Mutations in a minibinder against hemerythrin from an Actinomycetota bacterium

Target sequence: MDAIVMLKDEHKDLEKLFKQLDKDDLSVIPAICSALTLHITVEEQVFYPEINKRTDVEADDIAEVLQEHHLLKVLVEEIRELTPEDIEYKAKAKVLTELARHHHEEEETELFPEVREELGRKRLQEIGGKMEQFKIDVAKG

Starting binder sequence, 65 residues: MSEDDDDKNDRIVALIRLVFKVFRRVMARSRRKDDKDDDDDKKSKELWEIIRVMAELVLKVIERQ

The site is a largely helical face of the target. Its nonpolar residues L71, V74, L75, A91, V95 and L99 lie among charged ones, including E78, E88, K92, K94 and E98. The binder meets it with two helices. In the starting design, helix 1 reaches target Q67, E68, E98, L99 and H102, while helix 2 runs from target I87 and A91 to L71 and H70. All structures and outcomes here are computed, not measured in an assay.

Trial 1. K21N changes a helix 1 lysine that rests against target H102. Taken alone, the variant may well bind as tightly as the starting design, which is retained. Asparagine still touches H102, although binder R25 loses its salt bridge to target E98. The lysine's length and charge appear dispensable.

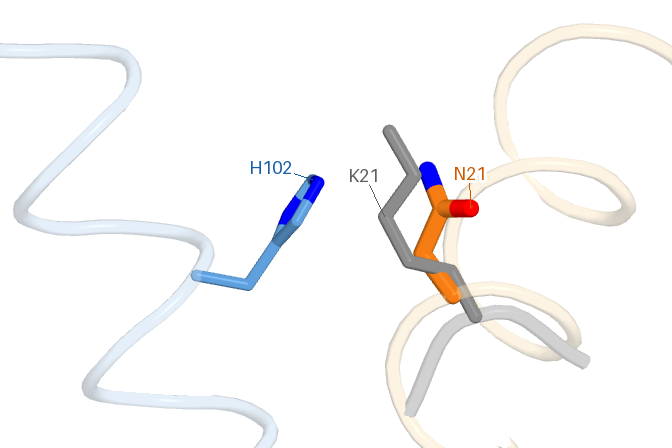
K21N beside target H102, with the old side chain in gray, the new one in orange and target residues in blue. Here and below, any dashes link polar atoms that lie close in one sampled model; the description keeps to bonds found in a majority of the models.

Trial 2. K21S puts a still smaller residue in place of the same lysine against target H102. With serine present, the binder's predicted hold is about the same, and K21 stays. Serine hydrogen bonds to H102, and the bridge from binder R25 to target E98 again disappears. This position seems to accept several kinds of polar contact.

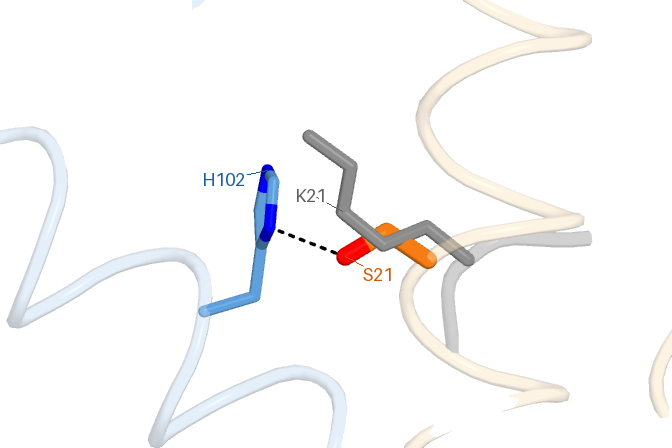
K21S with target H102.

Trial 3. E46W replaces a helix 2 glutamate that forms a salt bridge with target K94. The mutation is predicted to make the binder bind no differently and is not kept. Tryptophan lies against target I87, K90, A91 and K94, while binder V53 loses contact with A91. The added packing may only compensate for what is lost.

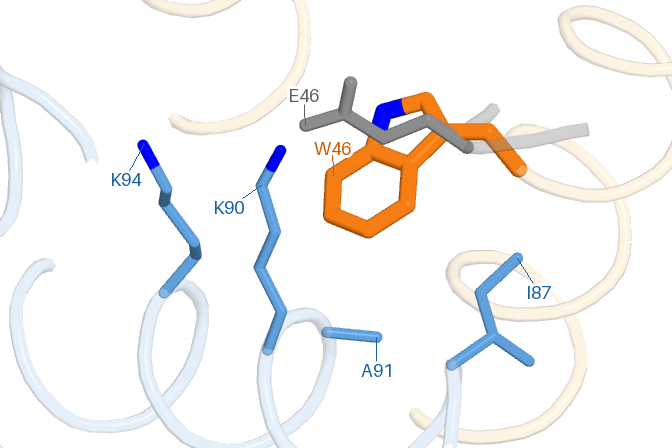
E46W with target I87, K90, A91 and K94.

Trial 4. R64H alters an arginine near the end of helix 2 that both packs against and hydrogen bonds to target H70. What it produces in the model is essentially unaltered binding, so R64 remains. Histidine keeps the packing without the hydrogen bond, suggesting that this bond contributes little.

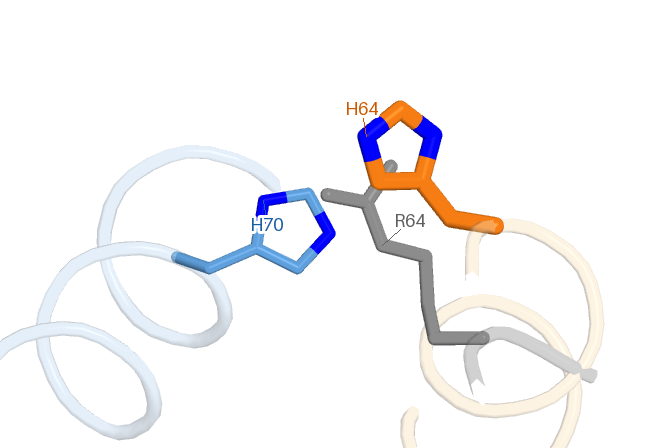
R64H with target H70.

Trial 5. Q65K changes the binder's last residue, which only grazes target Q67. Introducing it leaves the predicted affinity about where it was, and the starting design still stands. The lysine finds no stable partner, as might be expected at a loose chain end.

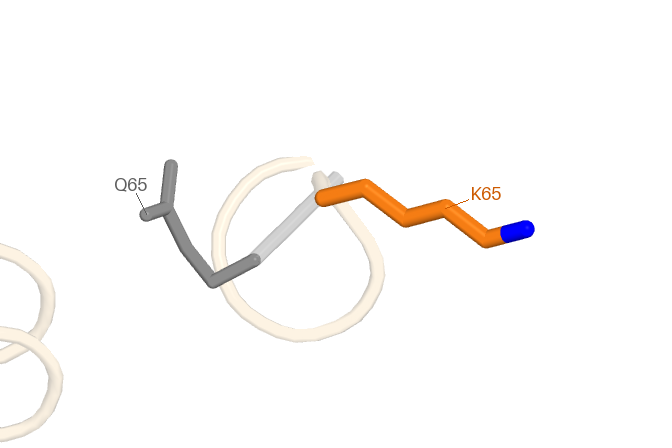
Q65K, with the old binder laid onto the new pose and no target residue close enough to draw.

Trial 6. E49A removes a helix 2 glutamate that touches target I87 and sits near the like charge of target E88. This variant may well bind more tightly, by prediction, and becomes the best design so far. Alanine preserves the I87 contact, though binder E46 loses its bridge to target K94. Relief of repulsion from E88 is a likely reason for the gain, and alanine also suits a helix.

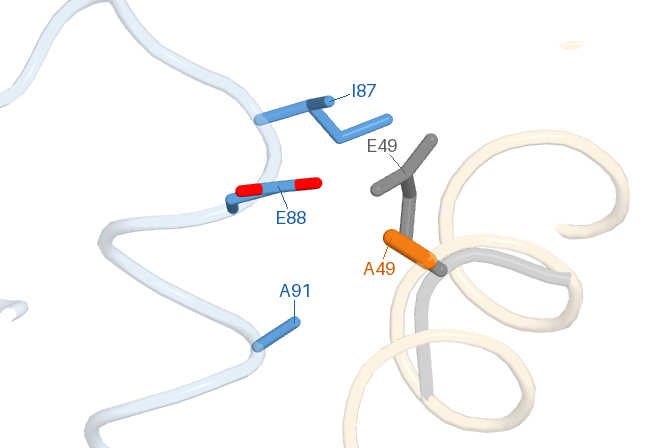
E49A with target I87, E88 and A91.

Trial 7. K60L replaces a helix 2 lysine that lies on target V74 and forms a salt bridge with target E78. With leucine present, the binder's hold is predicted to tighten, and K60L is carried forward alongside E49A. Leucine gives up the bridge but contacts both L71 and V74. Covering this nonpolar patch is probably worth more than an ion pair that competes with water.

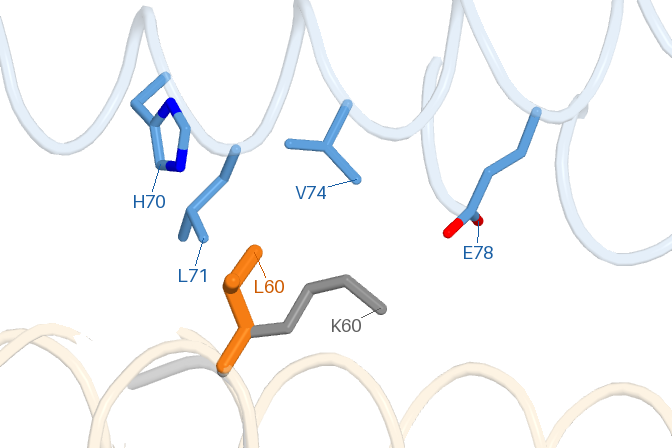
K60L with target H70, L71, V74 and E78.

Trial 8. L18F enlarges a helix 1 leucine seated against target E68, L99 and H102. The mutation makes the binder bind worse in the prediction and is dropped. Phenylalanine keeps those partners and adds target L71 and H103, while binder L15 also gains contacts. These additions do not explain the decline, but they show that a wider footprint need not be a better fit.

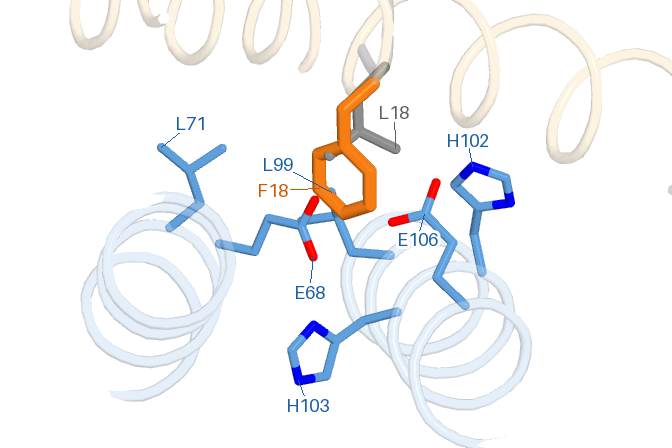
L18F with target E68, L71, L99, H102, H103 and E106.

Trial 9. V26A trims a helix 1 valine that, in the best design so far, contacts target K94, V95 and E98. The computed result is much weaker binding, so valine stays. Alanine only brushes E98, and binder R25 loses its bridge to that residue. Valine's two methyl groups probably fill space against V95 and the aliphatic parts of K94 and E98 that alanine leaves empty.

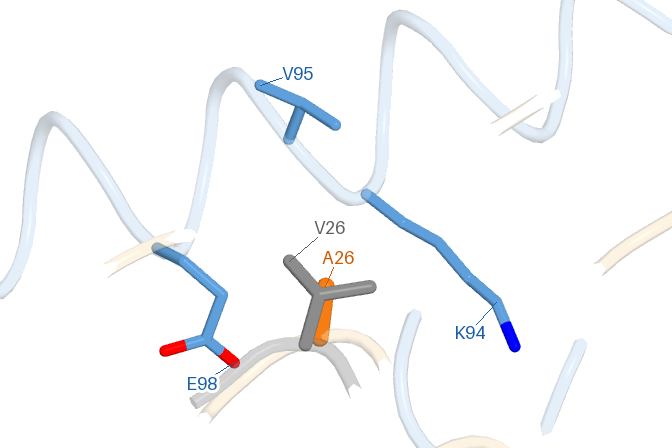
V26A with target K94, V95 and E98.

Trial 10. K33R exchanges a helix 1 lysine that pairs with target D24 but also lies near the positive K90 and K94. Introducing arginine roughly maintains the predicted affinity, and the mutation is not adopted. Arginine makes no lasting target contact. Losing an attraction and two repulsions together may leave little net effect.

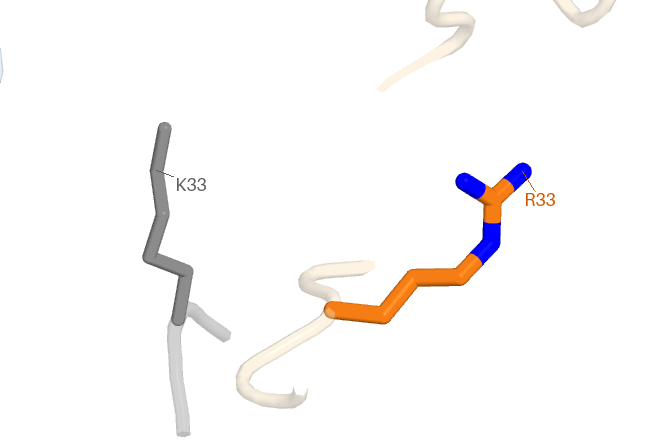
K33R, with the old binder laid onto the new pose and no target residue near enough to show.

Trial 11. R11T shortens a helix 1 arginine that has only a glancing contact with target Q67. The variant is expected to bind about as tightly as the best design so far, which keeps R11. Threonine's contact with Q67 is just as faint, so little seems to depend on this side chain here.

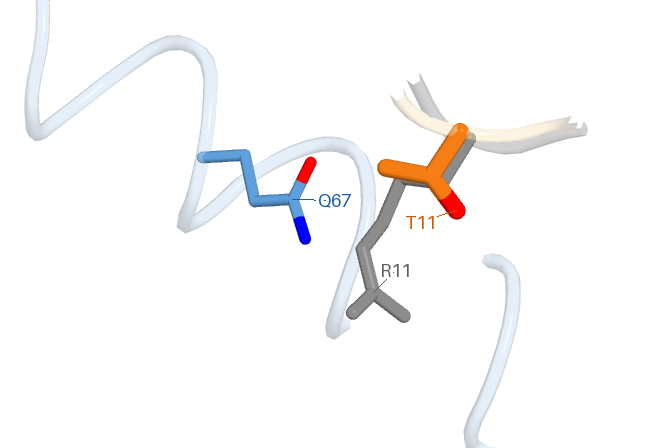
R11T with target Q67.

Trial 12. A49Y puts a large aromatic residue in place of the helix 2 alanine that touches target I87. With tyrosine present, the modelled hold loosens sharply, and A49 is retained. Tyrosine contacts both I87 and E88, and binder E46 regains its bridge to target K94. Despite these gains, the ring may be too bulky for the helix to settle closely against the target.

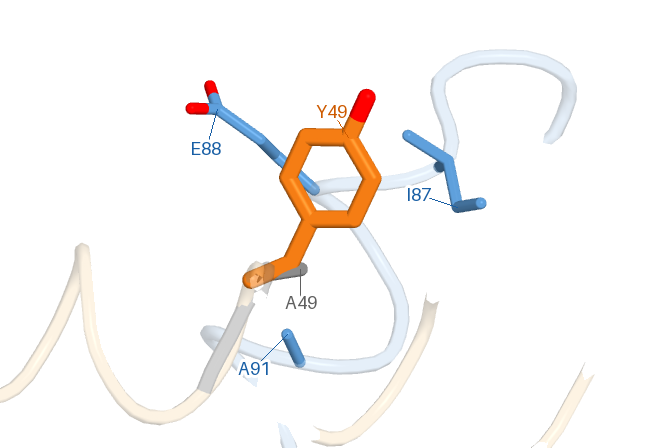
A49Y with target I87, E88 and A91.

Trial 13. R25Y replaces a helix 1 arginine that lies along target E98 and forms salt bridges with E98 and E105. The mutation is predicted to make the binder bind worse and is set aside. Tyrosine still rests on E98 but forms neither bridge. Whether the cost comes from those losses or from accommodating a rigid ring is not settled by this trial.

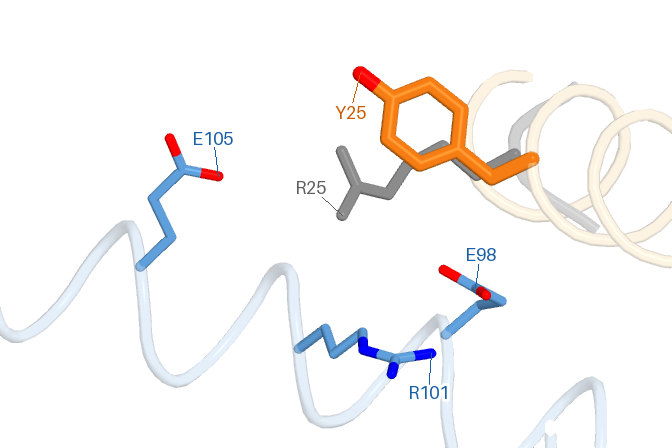
R25Y with target E98, R101 and E105.

Trial 14. R52I changes a helix 2 arginine that forms a salt bridge with target E88. What it produces is weaker predicted binding, so R52 stays. Isoleucine hardly reaches E88 and gains no other partner. The loss plausibly reflects an ion pair surrendered with no nonpolar packing in return.

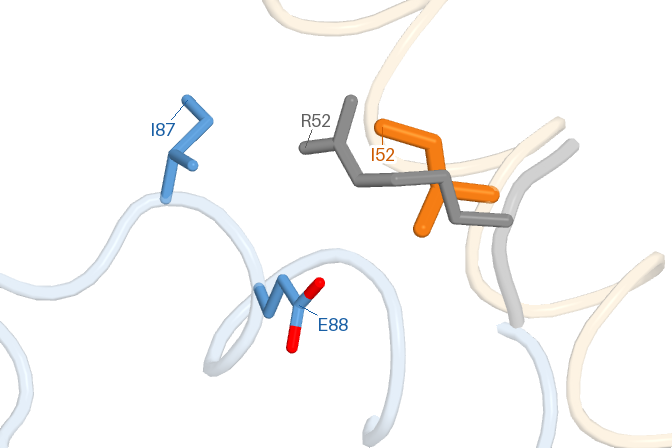
R52I with target I87 and E88.

Trial 15. R25D reverses the charge of the helix 1 arginine that bridges to target E98 and E105. Introducing it raises the predicted affinity, and the best design so far becomes R25D/E49A/K60L. Aspartate loses both bridges and lies against the like charge of E98, while binder R11 gains a contact with target A63. These contacts do not readily explain the improvement. A short acidic side chain might suit the nearby target R101, but no salt bridge to it appears. Since aspartate and tyrosine both give up the bridges, that loss alone is unlikely to account for the R25Y result.

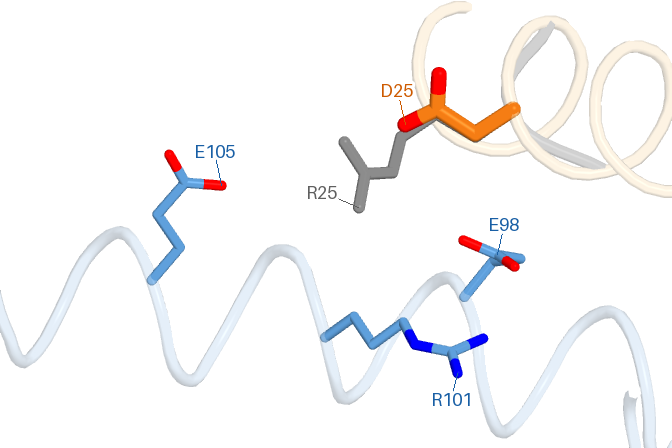
R25D with target E98, R101 and E105.

Trial 16. L18F is tried again, now with D25 present, replacing the leucine against target E68, L99 and H102. This variant is predicted to bind about as tightly as the best design so far, and L18 is kept. Phenylalanine additionally reaches target L71, H103 and E106, and binder V22 gains contact with H102. The earlier penalty is absent, which suggests that position 25 influences how helix 1 accommodates the ring.

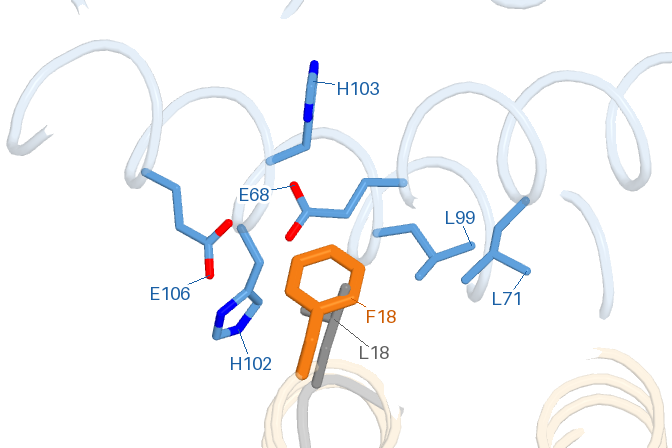
L18F in the D25 design, with target E68, L71, L99, H102, H103 and E106.

Trial 17. A49D places an acid where the helix 2 alanine meets target I87. With aspartate present, the predicted hold loosens greatly, and alanine remains. Aspartate makes only marginal contact with I87 and A91, and binder I50 loses its packing on A91. A charged group that favors helices poorly probably disturbs this close nonpolar approach. Together with the glutamate and tyrosine results, this points to a need for a small, uncharged residue.

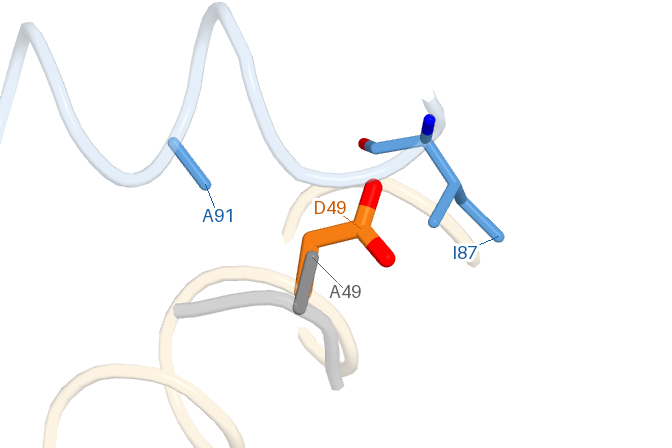
A49D with target I87 and A91.

Trial 18. D10R reverses the charge of a helix 1 aspartate that has no consistent target contact. The mutation makes no clear difference to computed binding and is not kept. Arginine only skims target D60, apparently too far away for a useful ion pair.

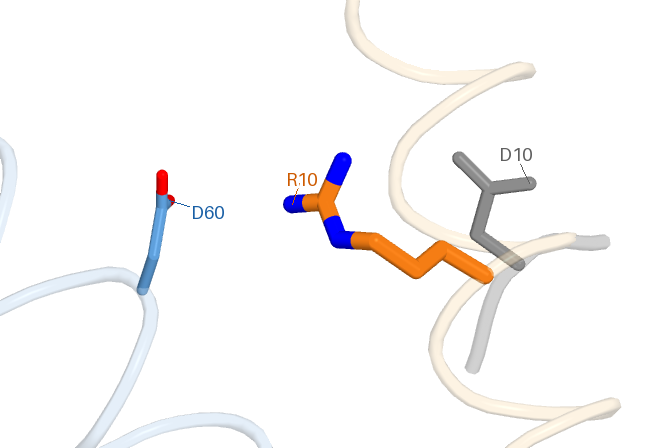
D10R with target D60.

The best design overall carries R25D/E49A/K60L. It is predicted to bind far better than the starting design, and its interface is modelled with confidence.

Final binder sequence: MSEDDDDKNDRIVALIRLVFKVFRDVMARSRRKDDKDDDDDKKSKELWAIIRVMAELVLLVIERQ

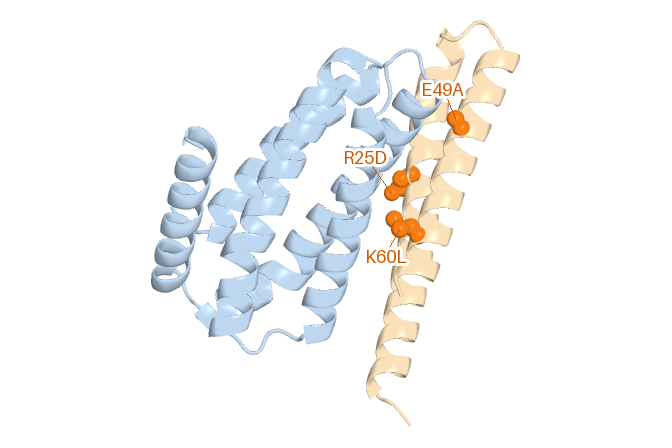
The final complex, with the target in pale blue, the binder in pale orange and the side chains that differ from the start as orange spheres.

The predictions favor a binder that covers the target's nonpolar residues with closely fitting aliphatic side chains. On helix 1, binder L18 and V22 meet target L99, and V26 meets V95. On helix 2, binder I50, V53, M54, L57, L60 and V61 cover target A91, V95, L75, L71 and V74. Among the positions tested, 26 needs more bulk than alanine provides, 60 favors leucine over lysine, and 49 favors a small, uncharged residue against target I87. Phenylalanine at 18 offers no predicted advantage over leucine.

Charged positions have to be judged individually. The predictions favor keeping binder R52 opposite target E88, yet prefer aspartate to arginine at 25, for reasons the contacts leave unclear. Binder positions 10, 11, 21, 33, 46, 64 and 65 tolerate the substitutions tried without benefiting from them. The changes to avoid, by prediction, are an acid or a large ring at 49, shrinking V26, tyrosine at 25, and giving up the R52 salt bridge with no packing in exchange.